Tuning a minibinder against YceD

The starting design was a 90-residue helical minibinder that lay with its first helix across large ribosomal RNA subunit accumulation protein YceD. No experimental measurements were used: the structures and binding effects here are computational predictions.

Target: MVSARRSFEGALPIAALSRLCGVLADTDGQLQYGLDFGRDELGISYVDVHVQASLALVCQRTLEPFMLPVAVDTRLGLIRQEHDEAGLPPDCEPLLVAEDGRLNPADVIEDELLLALPLVPVNPDSSLPDEVTGHEPDRSGEGRSESPFAVLRELKK

Starting binder: QSERHEYYLFLIYIKIEIRARRRPPSPESLLEILIDLFAEAARQGPPFDWRMLEAMFSALRGSGLLAGVEGTEEDDELLRQFEEKIRERQ

The predicted pose of the binder on its target:
Amino acid sequence: MVSARRSFEGALPIAALSRLCGVLADTDGQLQYGLDFGRDELGISYVDVHVQASLALVCQRTLEPFMLPVAVDTRLGLIRQEHDEAGLPPDCEPLLVAEDGRLNPADVIEDELLLALPLVPVNPDSSLPDEVTGHEPDRSGEGRSESPFAVLRELKK
Amino acid sequence: QSERHEYYLFLIYIKIEIRARRRPPSPESLLEILIDLFAEAARQGPPFDWRMLEAMFSALRGSGLLAGVEGTEEDDELLRQFEEKIRERQ
């Protein structure tokens, strides 16, 4: 029943989101969020996730920290089994939920922020010269072996 | 320089892990995740290294995150289809 909608709003300290903190240059500050639960006319349960944050990242061009404003507005369609995904509207991303239907709001918010982060952060206000546009030698030196992917490669052997 | 690669590699791993967790694992769902990630990366342009995504797919497949996905031939076919779709975007 659409009249059973529930909405939650609040703020979270960025430092409380441990996976997100692993990729940030600075963990000070708070984010703002909203979660709106509902069901559509086809009976699909969903949550609309809204997040506003300013996140400290390291610019790939300058290697200096900068603040990136991030705004997330995503509808997640709640599913319980793989075949349920086919019934989702095209504007819903799937979200597999446990049998009891419970969600951890902080985990959902953290996931959405991680998914929203650019793979290659660049400060849009960067004033670096662009005289060598498109020229950047790939880093090919021996990096640290502590990355999760180095461990995964060793297991593959 | 190596911190740049650690952020990038770690974020790729995390994005794959989140998307994989959102649906039951299967070779088809992994392929969709990788295609979406490559499309995201292509929109960002250089200096993205497409070979790194292929290496991470292999590492992720070996990590056990795809537990329950069987068959070396299915894995090889999935990788082949992935490479073909990447080539089509060139």

The binder's Y7, Y8, F10, L11, I14 and I18 met a largely hydrophobic surface around target V23 and L114 through P121, where binder K15 hydrogen-bonded to the backbone. Further along, binder R21, R22 and R23 formed salt bridges with target D111, E112 and E85. A script chose swaps in the binder, and each mutant was compared with the baseline, the best design up to that point.

In the presence of Y7I and R22V, predicted binding appeared unaffected. Isoleucine only grazed target V23, where tyrosine had rested on V23 and P121. Valine gave up the salt bridge to target E112 and lay against target E82. The pose shifted and binder F38 reached target L119, perhaps offsetting the losses. Neither swap was kept.

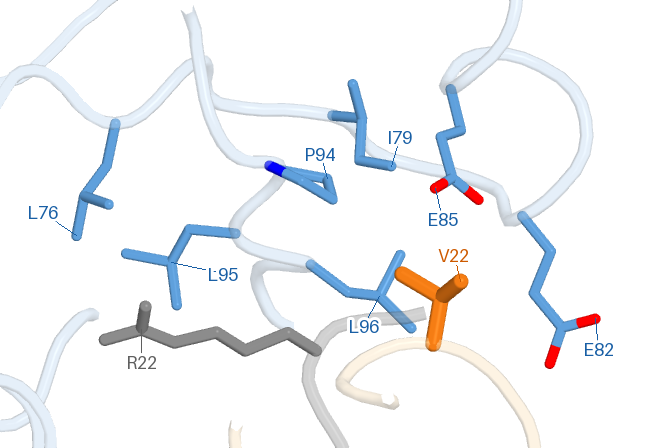
R22V near target L76, E82 and L96, with the old side chain gray, the new one orange and target residues blue. Throughout, dashed lines are the polar contacts of just the one model drawn; only those that persist from model to model count as bonds in the text.

It seemed that I14Y and K15W left predicted affinity far lower. Tyrosine kept the contact with target L114 and added target R19. Tryptophan traded lysine's hydrogen bonds to the backbone of target L115 and L117 for one to L114. Two large rings may have crowded this stretch, and the baseline stood.

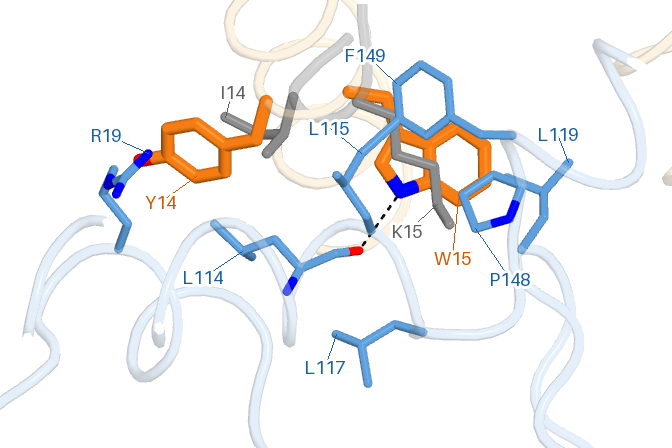
K15W and I14Y with target R19, L114, L115 and L117.

For the S29T and Q44V mutant, computed affinity rose. Position 29 had no steady contact either way. Glutamine 44 had only brushed target V120, whereas valine settled against V120 and V122 and made a backbone hydrogen bond with target R61. The binder also shifted, bringing its L79 and E83 onto target F149. The hydrophobic fit of valine is the likelier cause, though it was not tested alone. Both swaps entered the baseline.

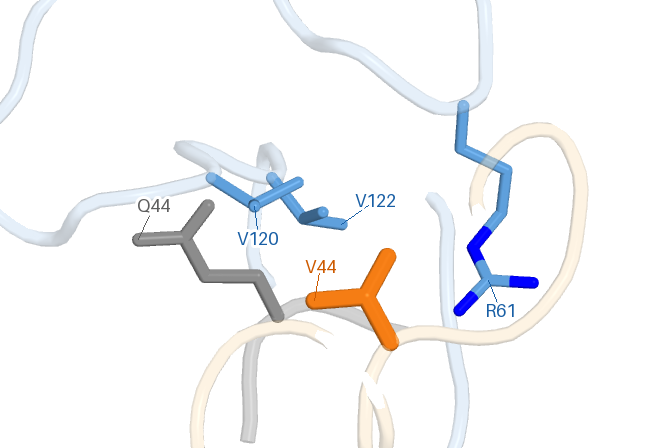
Q44V with target R61, V120 and V122, the old binder overlaid on the new pose.

With R22E and R23E, predicted binding was greatly diminished, and no reliable pose emerged. The arginines had paired with target E112 and E85, so glutamates would presumably be repelled by this acidic patch. The pair was dropped.

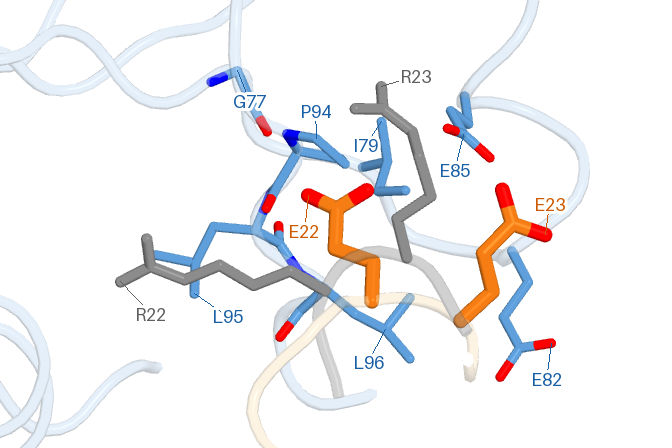
R22E and R23E overlaid on the earlier pose, near target E82, E85 and P94.

R43L and L79R seemed to leave modelled affinity much lower. Position 43 had no steady contact before or after. Leucine 79 had leaned on target F149, and arginine lost that contact, plausibly because a charged side chain suited the hydrophobic spot poorly. The baseline was unchanged.

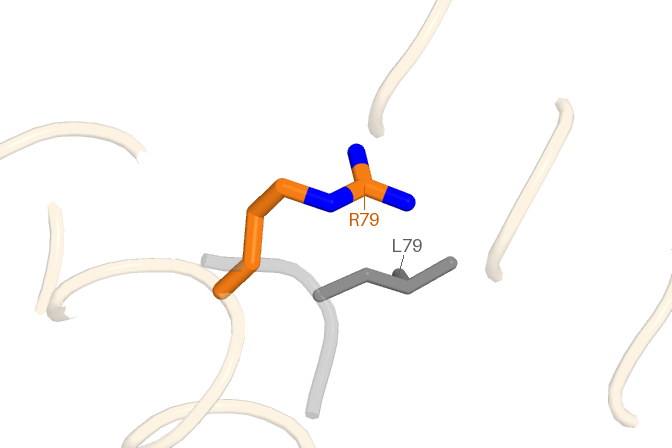
L79R, with the old binder overlaid on the new pose and no target residue close enough to draw.

For the G45V and E83L mutant, predicted affinity fell. Valine added only glancing contact with target Q60 and V120, while leucine lost glutamate's contact with target F149. Binder L79 left that ring too. Replacing a flexible loop glycine may have disturbed the pose, and neither swap was kept.

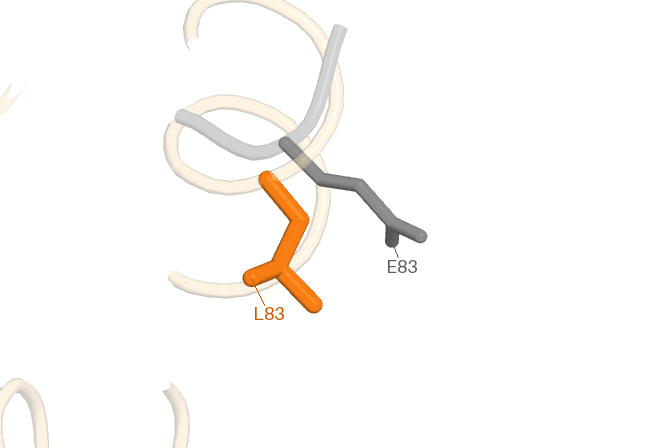
E83L, with the old binder overlaid on the new pose and no target residue near enough to show.

In the presence of Y7F and I12L, computed binding appeared enhanced. Tyrosine 7 had been touching only target V23 in this baseline, and phenylalanine covered both V23 and P121. Leucine 12 met target L119, as isoleucine had. A ring without a hydroxyl may suit this nonpolar patch, and leucine generally favors helices, but their effects could not be separated. This became the baseline.

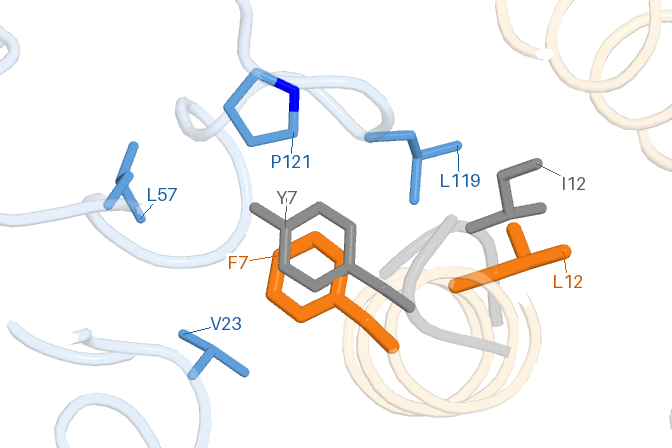
Y7F and I12L with target V23, L119 and P121.

It seemed that Y8L and R23Y left predicted affinity far lower. Tyrosine 8 had hydrogen-bonded to target Q60 and lain against target L119 and V120; leucine retained only L119. At position 23, tyrosine still touched the target but lost the salt bridge to its E85 and a hydrogen bond to its C92 backbone. Either polar loss could have mattered, and both swaps were discarded.

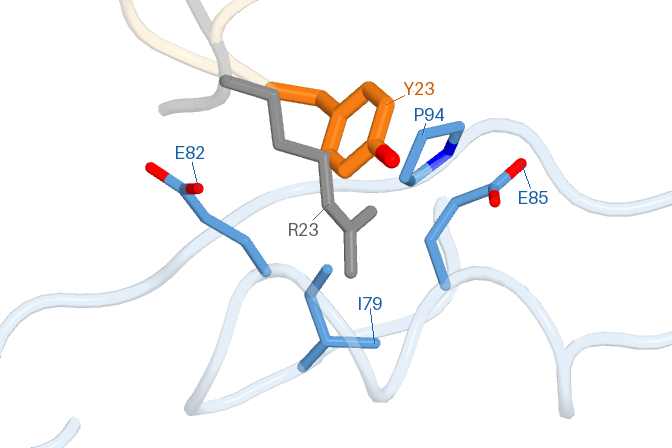
R23Y with target E82, E85 and P94, the old binder overlaid on the new pose.

For the L78S and F82D mutant, modelled affinity fell sharply. Leucine 78 had merely grazed target K156 and phenylalanine 82 had no steady target contact, nor did either replacement. Those contacts explain little, though small polar residues may have weakened the packing of the binder's fourth helix. The baseline stayed.

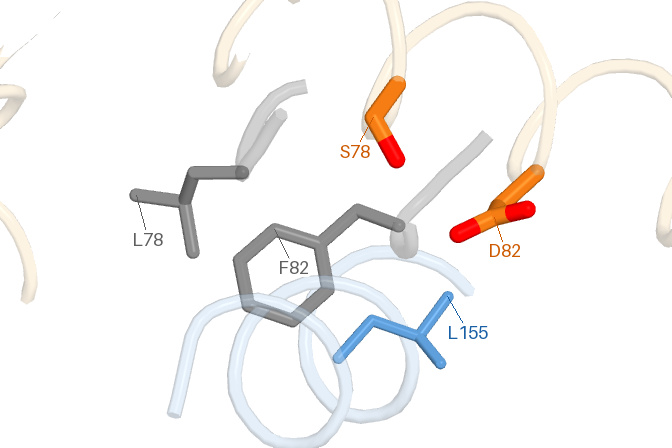
F82D and L78S near target L155, the old binder overlaid on the new pose.

With I18H and Q90V, predicted binding was much diminished, and the complex could not be placed with confidence. Isoleucine 18 had nestled among target D111, L114 and L115, while glutamine 90 had no steady contact. Suspicion therefore fell on the polar histidine beside two leucines. Neither swap was retained.

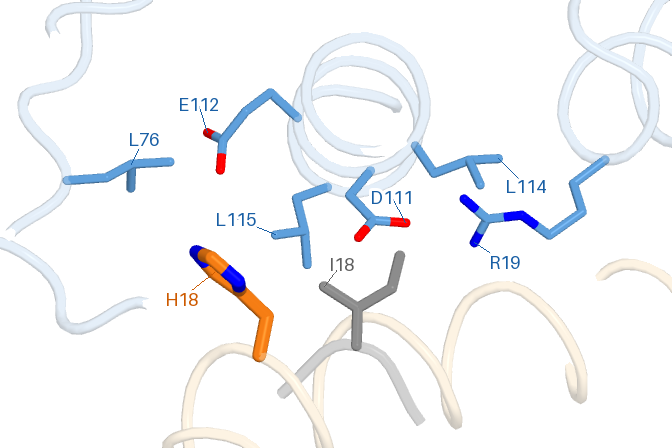
I18H with target D111, L114 and L115.

L11F and R19I appeared to leave computed affinity far lower. Phenylalanine extended leucine's contact with target L119 to V23 and L117, and isoleucine sat on target L115, which arginine had only skimmed. But the pose moved, separating binder F7 from target P121 and loosening binder K15's packing on L115. The added bulk may have displaced its neighbors, and the mutant was set aside.

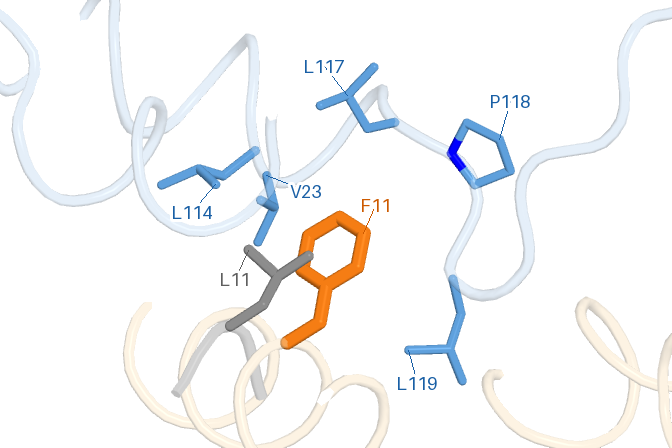
L11F with target V23, L117 and L119.

For the K15Y and A39G mutant, predicted affinity dropped steeply. Lysine had hydrogen-bonded to the backbone of target L114, L115 and L117, and tyrosine kept only some packing on L115. Together with the earlier tryptophan, this suggested a site built for an amine that can reach backbone carbonyls. Position 39 had no steady contact, though glycine could have weakened its helix. The baseline held.

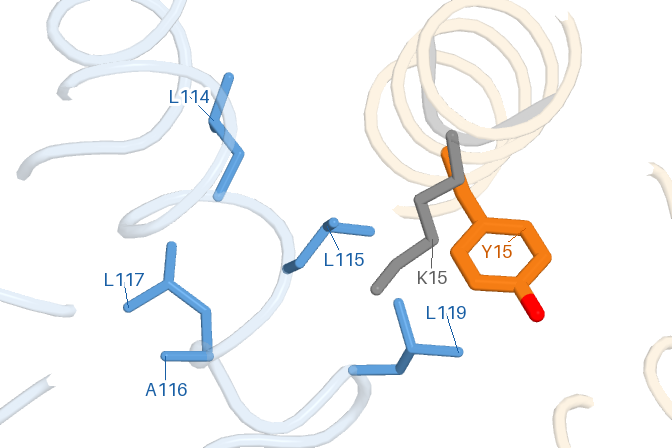
K15Y with target L114, L115 and L117.

In the presence of I18V and R89E, modelled binding appeared greatly diminished. Valine, one carbon shorter, still met target D111 and L115 but no longer reached L114. Position 89 had no steady contact in either form. As with histidine, losing isoleucine's fit may have been costly, although the charge reversal could also have contributed. Both were dropped.

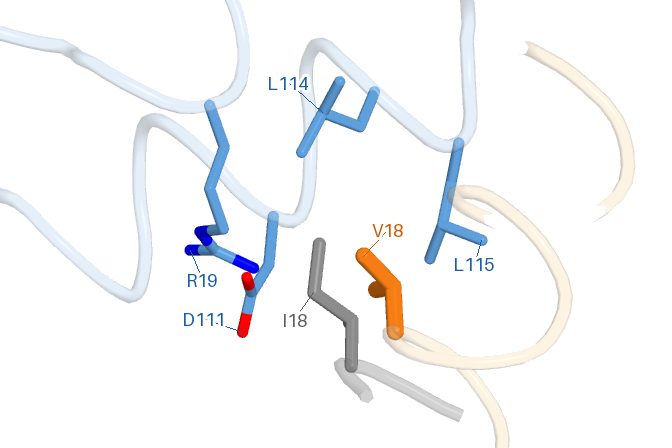
I18V with target D111, L114 and L115.

It seemed that I14L and S58R left predicted affinity higher. Leucine lay against target R19 where isoleucine had met target L114, and position 58 had no steady contact before or after. Elsewhere, binder L11 gained target V23, while binder I35 and A39 reached target R153 and F149. Leucine may have allowed a closer fit than isoleucine or the bulkier tyrosine, but it was not tested alone. Both swaps joined the baseline.

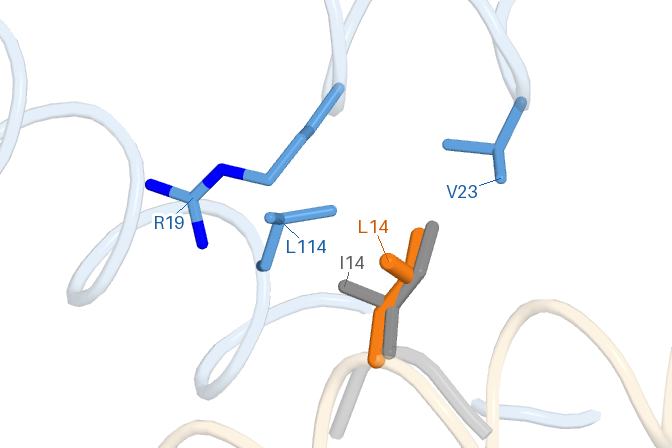
I14L with target R19, V23 and L114.

For the A41V and F82M mutant, computed affinity fell a long way. Valine pressed on target L119 and V120, where alanine had hardly touched V120. Phenylalanine 82 rested on target L152 in this baseline, and methionine lost that contact. Valine may have pushed the pose aside, or, as the earlier aspartate also hinted, the binder may have needed the ring at 82. Neither was kept.

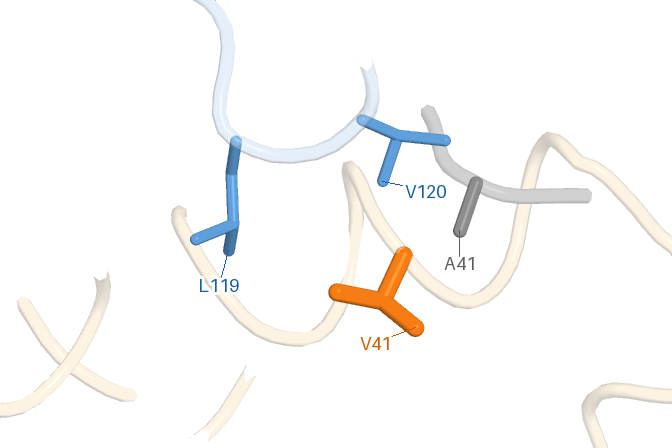
A41V with target L119 and V120, the old binder overlaid on the new pose.

With F10Y and L53I, predicted binding was strongly diminished. Tyrosine met target G22 and V23 just as phenylalanine had, and isoleucine kept leucine's contact with target F149. Farther away, binder R23 lost hydrogen bonds to the backbone of target P89 and P90. The local contacts did not explain so large a drop, and the baseline remained.

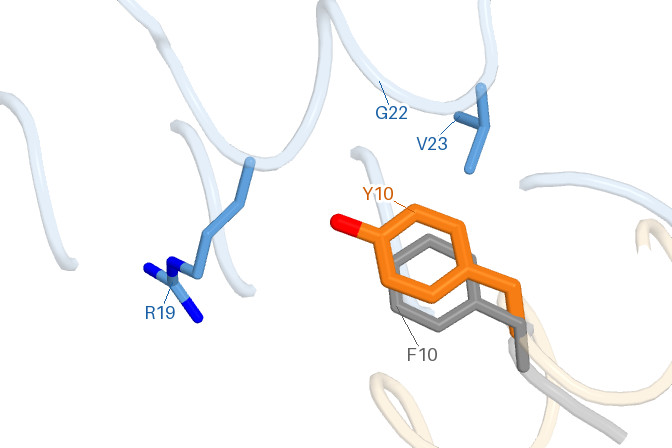
F10Y with target R19, G22 and V23.

The best design overall carried Y7F, I12L, I14L, S29T, Q44V and S58R. It was predicted to bind far better than the start, with a confidently modelled interface.

Final binder: QSERHEFYLFLLYLKIEIRARRRPPSPETLLEILIDLFAEAARVGPPFDWRMLEAMFRALRGSGLLAGVEGTEEDDELLRQFEEKIRERQ

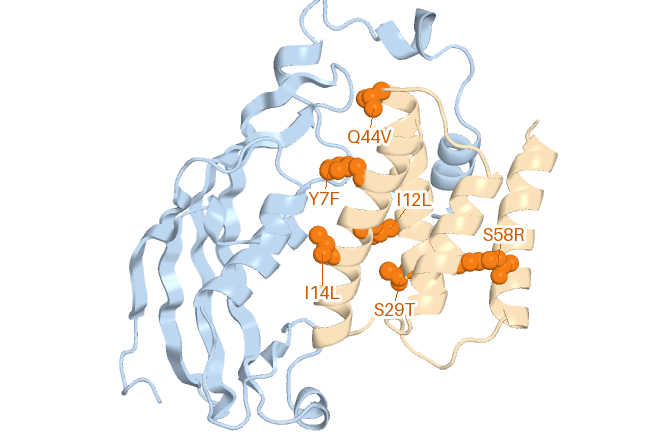
The final complex, target pale blue and binder pale orange, with side chains that differ from the start as orange spheres.

The predictions favor a closely fitted hydrophobic first helix against target V23 and L114 through P121: phenylalanine at binder positions 7 and 10, leucine at 11, 12 and 14, and isoleucine at 18. Among these, binder Y8 supplies a hydrogen bond to target Q60, and binder K15 bonds to the target backbone. Binder R21, R22 and R23 complement the acidic patch, although position 22 tolerated valine in one pairing. Valine at binder 44 suits the edge near target Q60 and R61, while binder F38, W50, L53, F82 and I86 cover the helix around target F149 and L152.

Because the swaps came in pairs, the cautions are inferences. The predictions disfavor acids at binder 22 and 23, larger rings at 11, 14 and 15, smaller or polar residues at 18, and replacing the fourth helix's hydrophobic side chains with polar ones. They favor modest changes that preserve the polar anchors over extra bulk that gains one contact at the expense of its neighbors.